# Side-chain preferences of a minibinder against a gamma-glutamylcyclotransferase family protein

A phenylalanine, presented on a loop and surrounded by the binder's helices, was the most distinctive residue of this site on the gamma-glutamylcyclotransferase family protein from Methylacidiphilum. The binder was an 80-residue miniprotein, and each variant was compared with the running best. All structures and outcomes described here came from computation, and no affinity was measured.

Target sequence: MLFKNTDIKIFVYGTLRKGQCRNSILSCCEFIGLGTLYHFVMYDLGEYPAIIPGNGKVKGELYIVNRKILKELDYLEGVPFLFKREKVSISLLSSEYHQLEAYAYVYCNEIQNKPLIKHGDWIIYQNSPT

Starting design: QNLNFTPEERRRLDQMREYIRQLKELIKRFRALGMEEAARDASFLYENLGEDYREGRTDPKLPRTERIIAAIRELVRRGQ

In silico complex, binder last:
Amino acid sequence: MLFKNTDIKIFVYGTLRKGQCRNSILSCCEFIGLGTLYHFVMYDLGEYPAIIPGNGKVKGELYIVNRKILKELDYLEGVPFLFKREKVSISLLSSEYHQLEAYAYVYCNEIQNKPLIKHGDWIIYQNSPT
Amino acid sequence: QNLNFTPEERRRLDQMREYIRQLKELIKRFRALGMEEAARDASFLYENLGEDYREGRTDPKLPRTERIIAAIRELVRRGQ
Repeated sequence: MLFKNTDIKIFVYGTLRKGQCRNSILSCCEFIGLGTLYHFVMYDLGEYPAIIPGNGKVKGELYIVNRKILKELDYLEGVPFLFKREKVSISLLSSEYHQLEAYAYVYCNEIQNKPLIKHGDWIIYQNSPT
Repeated sequence: QNLNFTPEERRRLDQMREYIRQLKELIKRFRALGMEEAARDASFLYENLGEDYREGRTDPKLPRTERIIAAIRELVRRGQ
């Protein structure tokens, strides 16, 4: 599968993932596949997760979006005050030796006394007992 | 505008209206501090939240909106 350099690629790891409450925003967007973002750590903020740089990994999904959808995502994420849209490198599950450049929403504020999600997967975390 | 809303939807709309009012005031504070880029960024959020309010869209993004307002207020407080 070939992607144009001008394509806007978004890596989503929380409420925008398939089956989560915000995924419908991406309903008309092309799903690229599953991926892993290294060197980031995930925290539980209650109703949604957040990631910051650190020694960990984050599981997520890659989509191609247009500029209109990108603006909607920026609004939902409170850019730039709550989250910042950052360029990151994603290791694709379907091709583990290849990385794909994409945007991800990285948390801008202090994380104090919030649970660490060590395995970096919001879906598994929400389905876990206790 | 005269749509029938559930009590929960009415509560969410009232809460949104209050957040819109706070955003408007915080944008004024950014401009008074000379923080024009921050004022433009907050205005984008204000316009979108206002449109959601006028269209009666009360989806459950209010917890994020509360944190966004708090983050903006803290930035204004720091005098950036």

In the starting model, binder Phe30, Asp41, Ala42, Leu45, Ala71, Ile72 and Leu75 enclosed that phenylalanine, target Phe81. The binder's second helix lay along target Tyr75, the following loop reached target Arg22, and the third helix met target Glu47, Tyr48 and Glu77.

## The helical face and its polar border

The first design combined binder leucine 45 to threonine, arginine 64 to leucine and isoleucine 72 to methionine, and the predicted advantage lay with the running best by a wide margin. Leu45 had rested against target Tyr75, Gly78 and Phe81, and Ile72 against Phe81. Arg64 had formed a hydrogen bond with target Thr15 and a salt bridge with Glu77, neither available to a leucine side chain. The variant could not be placed reliably, and no single replacement could be blamed.

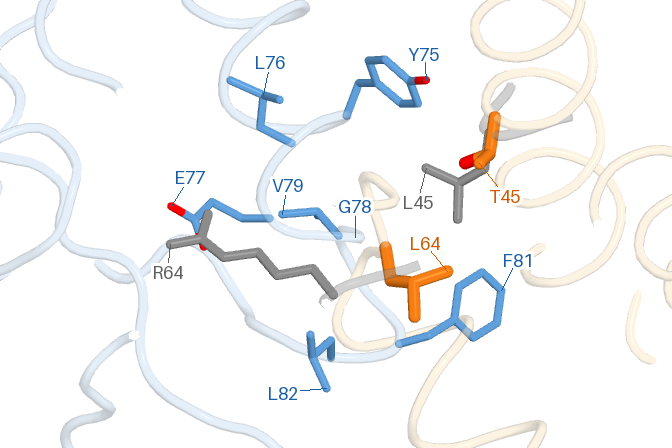
Arginine 64 to leucine and leucine 45 to threonine, overlaid on the earlier pose, with old side chains gray, new ones orange and target residues, including Tyr75, Glu77 and Phe81, blue. Only one of the repeated predictions is pictured each time, with dashes for its possible hydrogen bonds; the text counts only contacts that most of the models share.

Lysine 61 to aspartate, in the binder's loop, left predicted binding essentially where it was. Contact with target Leu76 gave way to a salt bridge with target Arg22, while binder Asp52 stopped packing against target Tyr75. Gains and losses may have cancelled, and the replacement was not kept.

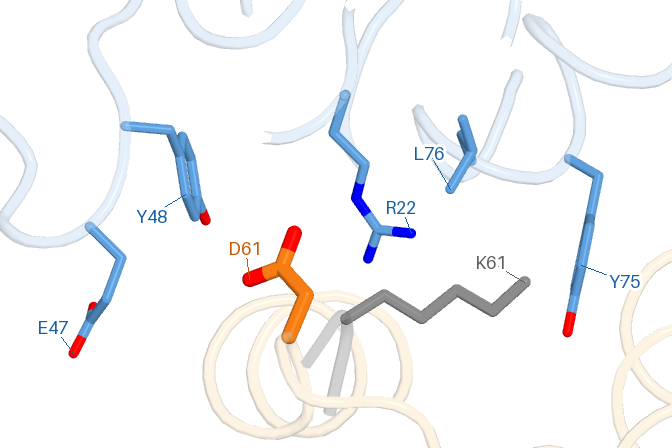
Lysine 61 to aspartate near target Arg22, Tyr75 and Leu76.

Placed in the third helix of the running best, glutamate 66 to arginine shifted computed binding very unfavorably. Glu66 had made no persistent contact with the target, and the variant yielded no dependable pose, so the contacts did not explain the cost of this charge reversal.

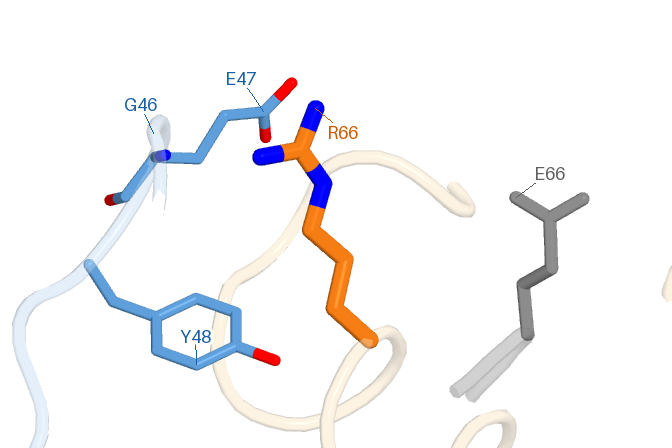
Glutamate 66 to arginine, overlaid on the earlier pose beside target Gly46, Glu47 and Tyr48.

Against the running best, a design with alanine 42 to leucine, phenylalanine 44 to arginine and alanine 71 to glycine was expected to lose heavily. Both alanines had touched target Phe81, and Phe44 had lain against target Lys71 and Tyr75. No reliable complex emerged. Crowding by leucine, loss of aromatic packing and loosening of a helix by glycine were all plausible contributors.

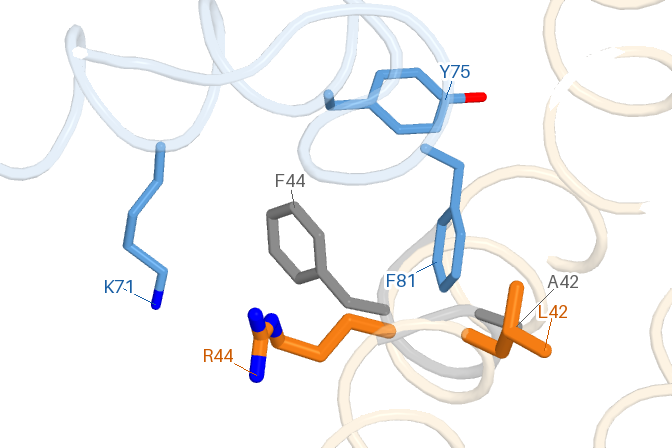
Alanine 42 to leucine and phenylalanine 44 to arginine, with target Lys71, Tyr75 and Phe81.

Set beside arginine 67 to tyrosine, the running best held a large predicted advantage. From the third helix, Arg67 had hydrogen-bonded to target Tyr48 and the backbone of target Leu45, packing against both and against Leu82, despite lying near the like charge of target Lys114. The variant's placement was uncertain, but a rigid aromatic ring may have fitted this space poorly.

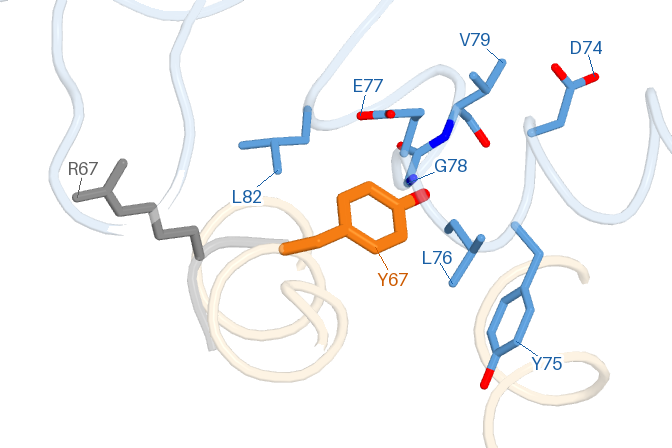
Arginine 67 to tyrosine, overlaid on the earlier pose with target Tyr75, Glu77 and Leu82.

## The binder loop and the Tyr75 surface

Proline 60 to aspartate pushed predicted binding sharply upward, and this design became the running best. Pro60 had only grazed target Arg22, whereas Asp60 engaged it through a backbone hydrogen bond. Binder Asp59 lost its salt bridge to that arginine, and binder Arg64 came near its like charge. Removing proline's ring may have freed the loop to settle more favorably, with the added negative charge suiting a basic neighbor.

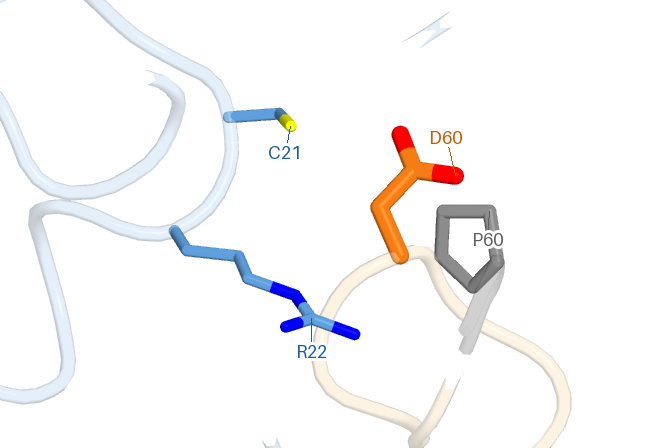
Proline 60 to aspartate beside target Cys21 and Arg22.

Introduced into this new running best, leucine 45 to tryptophan caused a large unfavorable shift in modelled binding. Leucine had reached both Tyr75 and Phe81 of the target. Tryptophan kept Tyr75 and hydrogen-bonded to its backbone but lost Phe81, while binder Arg64 gained a hydrogen bond to the backbone of target Leu76. The indole was probably too bulky here, whatever the added bonds offered.

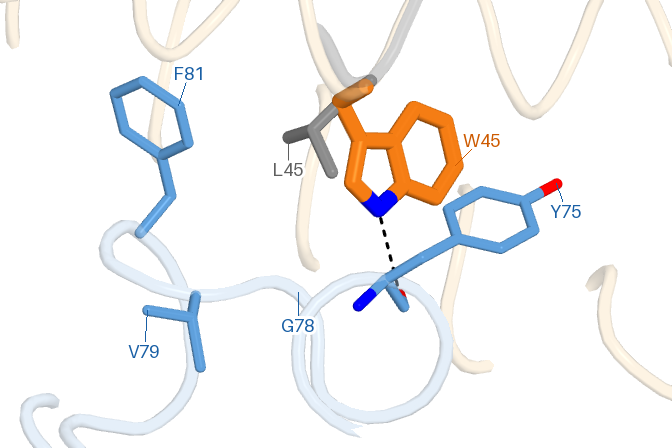
Leucine 45 to tryptophan, with target Tyr75, Gly78 and Phe81.

A design with aspartate 60 to methionine, proline 63 to alanine and isoleucine 72 to phenylalanine was predicted to lose badly to the running best. Asp60 had bonded to target Arg22, Pro63 had by then lain against target Tyr75 and Leu76, and Ile72 had touched target Phe81. Without a trustworthy pose, disturbance around the loop could not be distinguished from crowding at Phe81.

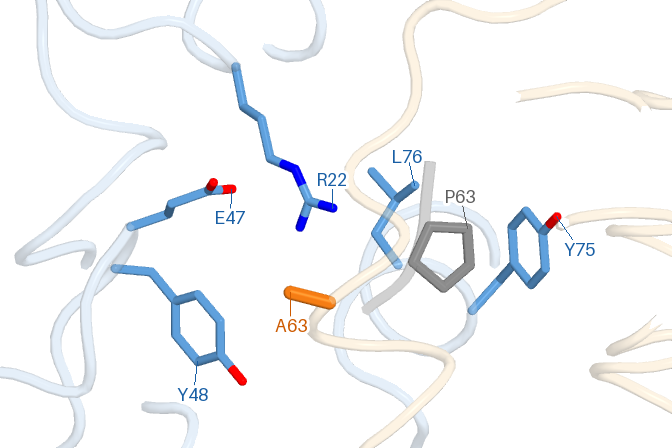
Proline 63 to alanine, overlaid on the earlier pose near target Glu47, Tyr75 and Leu76.

When lysine 61 to aspartate was tried again, now beside Asp60, the computed advantage went strongly to the running best. In this background Lys61 had hydrogen-bonded to target Ser24 and packed against Ile25, whereas aspartate only brushed target Arg22 and Tyr48. New hydrogen bonds formed elsewhere, but binder Arg64 lost its bond to target Thr15, and binder Asp52 and Arg67 lost packing against target Tyr75 and Leu82, respectively. The effect of this replacement evidently depended on its neighbor.

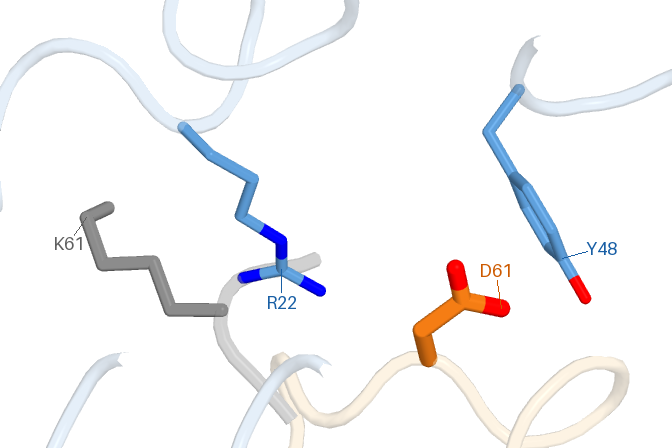
Lysine 61 to aspartate near target Arg22 and Tyr48, with the old binder overlaid on the new pose.

## The third helix, from target Gly78 to Glu47

Isoleucine 68 to threonine moved predicted binding upward and was carried forward. Isoleucine had contacted target Gly78 and Leu82, while threonine contacted Gly78 and Phe81. Binder Phe44 additionally reached target Asp74, and binder Lys61 reached target Tyr75, though it also approached the positive charge of Arg22. A smaller side chain, still branched at its beta carbon, may have let the target loop seat more closely.

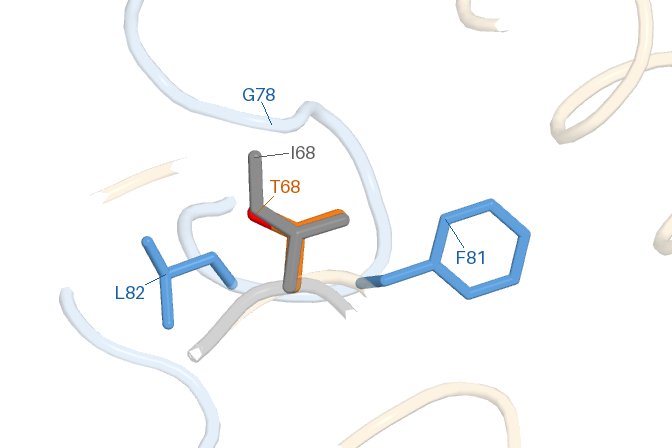
Isoleucine 68 to threonine, with target Gly78, Phe81 and Leu82.

Asparagine 48 to phenylalanine, threonine 68 to histidine and isoleucine 72 to phenylalanine, placed together in the running best, shifted expected binding far downward. Asn48 had leaned on target Tyr75, Thr68 on target Gly78 and Phe81, and Ile72 on Phe81. The variant found no convincing position. Each replacement introduced a ring, which suggested overpacking without showing where.

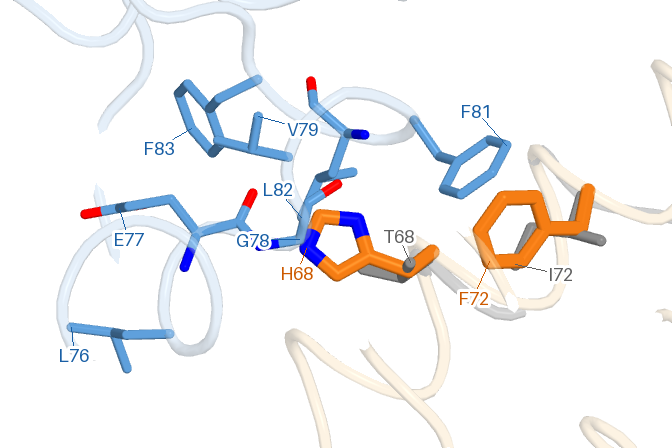
Threonine 68 to histidine and isoleucine 72 to phenylalanine, overlaid on the earlier pose near target Gly78, Phe81 and Leu82.

Against the running best, leucine 49 to lysine with aspartate 52 to asparagine and threonine 68 to serine lost by a large computed margin. Leu49 and Asp52 had each supplied packing and hydrogen bonding to target Tyr75, and Thr68 had sat against target Gly78 and Phe81. The pose was again unresolved. Placing a charge at a packed position or removing threonine's methyl group could have contributed.

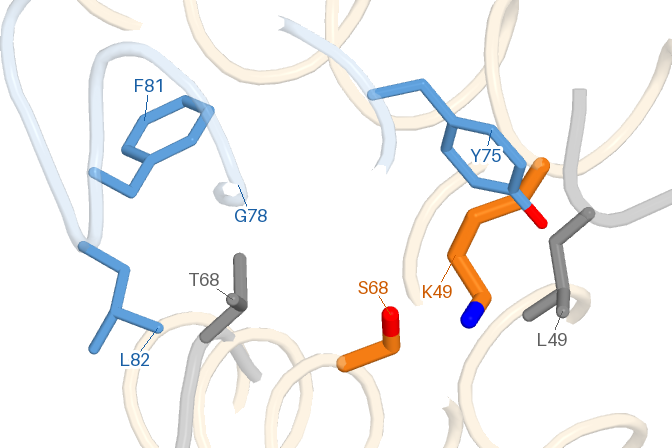
Threonine 68 to serine and leucine 49 to lysine, overlaid on the earlier pose with target Tyr75, Gly78 and Phe81.

The next design set lysine 61 to aspartate, glutamate 66 to arginine and arginine 67 to aspartate against the running best, and the predicted advantage went to the variant. All three replacements were kept. Asp61 formed a salt bridge with target Arg22 and retained contact with Leu76, while Arg66 paired with target Glu47. Asp67 preserved the hydrogen bond to target Tyr48 and the packing against Leu82, without holding a positive charge near target Lys114. Binder Asp59 took over the backbone hydrogen bond to target Arg22, and binder Asp60 succeeded Asp52 in bonding to target Tyr75.

Alone, in earlier backgrounds, Asp61 had tied or lost heavily and Arg66 had lost heavily. Here the charges appeared to complement the target as a set, perhaps because the reversals at binder positions 66 and 67 balanced each other. No design isolated their separate contributions.

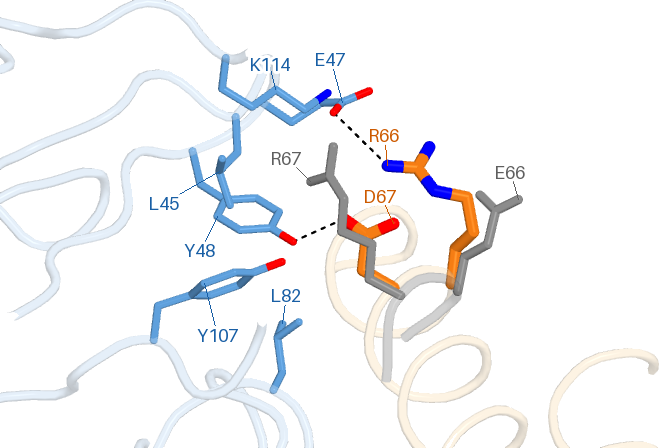
Arginine 67 to aspartate and glutamate 66 to arginine, with target Glu47, Tyr48, Leu82 and Lys114.

## The second helix and the Phe81 pocket

Phenylalanine 44 to arginine, tried alone, pushed predicted binding downward. The ring had covered target Lys71, Asp74 and Tyr75, but arginine made no lasting contact, even with the acidic Asp74. Binder Leu45 also lost target Gly78, although binder Asp52 regained its hydrogen bond to target Tyr75. Despite its charged residues, this patch seemed to prefer a broad nonpolar partner.

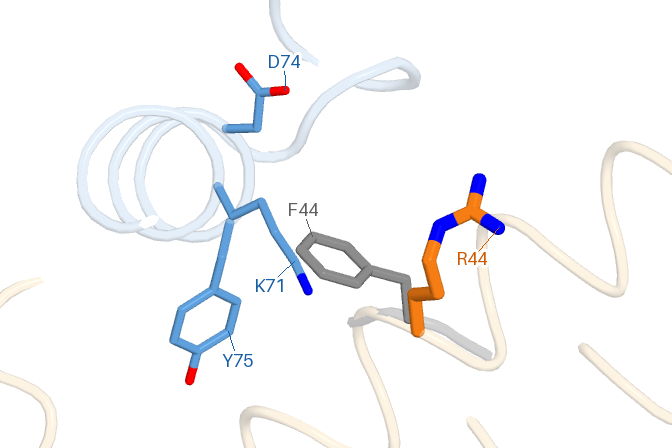
Phenylalanine 44 to arginine opposite target Lys71, Asp74 and Tyr75.

Placed in the running best, phenylalanine 30 to alanine, phenylalanine 44 to arginine and aspartate 59 to asparagine shifted modelled binding unfavorably. Ala30 no longer reached target Phe81 from the first helix, Arg44 again lacked a steady partner, and Asn59 only skimmed target Arg22 and Tyr75 where Asp59 had bonded to Arg22. Because Arg44 alone had already been detrimental, the cost of the other replacements remained unclear.

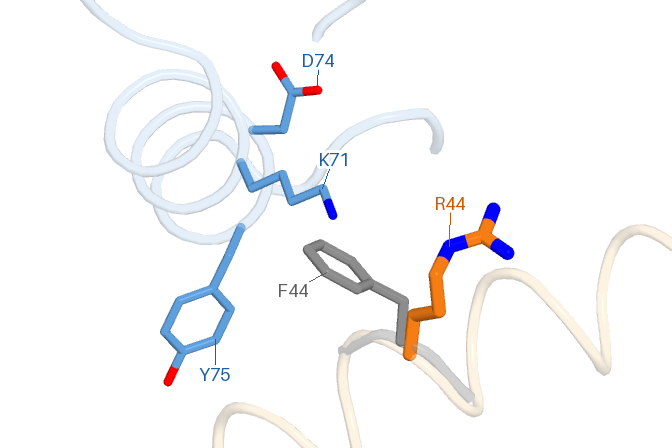
Phenylalanine 44 to arginine in the combined design, with target Lys71, Asp74 and Tyr75.

Alanine 42 to glutamine, asparagine 48 to tyrosine and proline 63 to asparagine together were expected to fall far behind the running best. Gln42 kept target Phe81, added Pro80 and hydrogen-bonded to the backbone of Val79. The binder's new tyrosine engaged target Glu72 instead of Tyr75, while Asn63 stayed against target Glu47. The pose shifted, bringing binder Asp60 against target Thr15, Cys21 and Arg22 and taking binder Asp41 off target Pro80 and Phe81. The larger side chains may have won local contacts at the expense of overall fit.

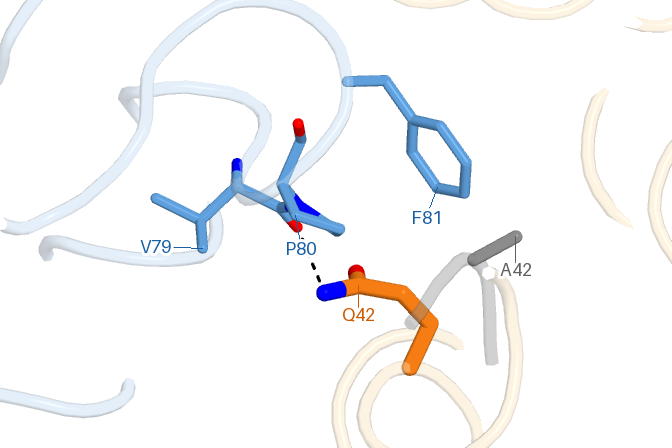
Alanine 42 to glutamine near target Val79, Pro80 and Phe81, with the old binder overlaid on the new pose.

Leucine 45 to methionine versus the running best was roughly a tie in predicted binding, so leucine stayed. Methionine retained target Tyr75 but gave up Gly78 and Phe81. That tolerance suggested that tryptophan's earlier penalty had come from its bulk or rigidity more than from losing Phe81.

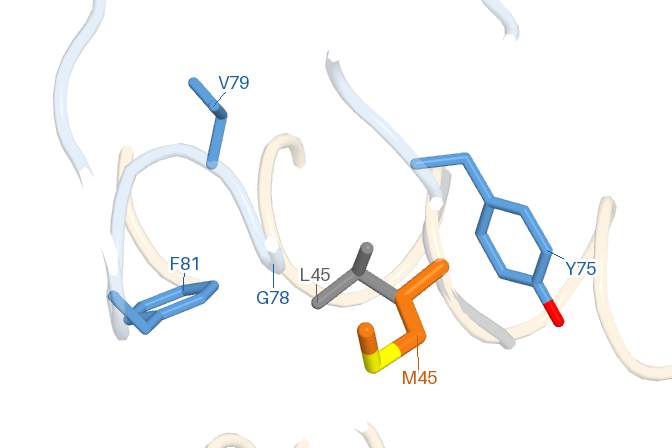
Leucine 45 to methionine, with target Tyr75, Gly78 and Phe81.

## The interface as a whole

The best design overall carried proline 60 to aspartate, lysine 61 to aspartate, glutamate 66 to arginine, arginine 67 to aspartate and isoleucine 68 to threonine. It ranked far above the start, and its interface was predicted with confidence.

Final design: QNLNFTPEERRRLDQMREYIRQLKELIKRFRALGMEEAARDASFLYENLGEDYREGRTDDDLPRTRDTIAAIRELVRRGQ

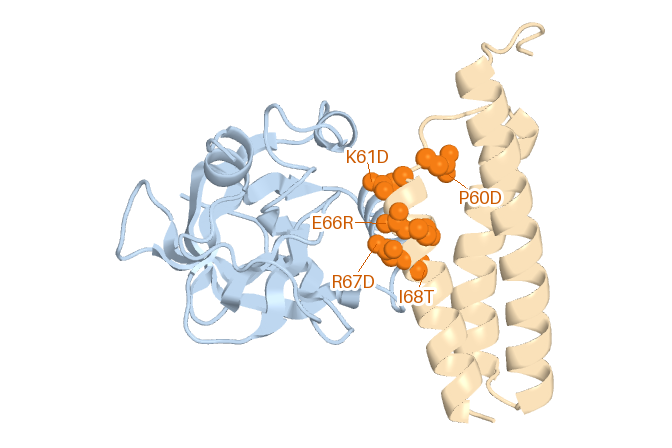
The final complex, with the target pale blue, the binder pale orange and side chains that differ from the start as orange spheres.

The predictions favored a largely nonpolar enclosure for target Phe81, lined by binder Phe30, Ala42, Leu45, Ala71, Ile72 and Leu75, with threonine preferred to isoleucine at position 68. Along target Tyr75, they favored phenylalanine over arginine at binder position 44 and accepted leucine or methionine at 45. At the polar border, they favored an acidic binder loop at positions 59 to 61 near target Arg22, with binder Arg64 facing target Glu77, Arg66 facing target Glu47 and Asp67 bonding to target Tyr48.

The predictions disfavored tryptophan at binder position 45 and tyrosine at 67. Designs with larger residues at 42, 48, 68 or 72 also fared poorly, although those replacements were tested only in combination. Isolated charge reversals at 61 and 66 brought no predicted gain, and were favored only together, alongside aspartate at 67 and threonine at 68.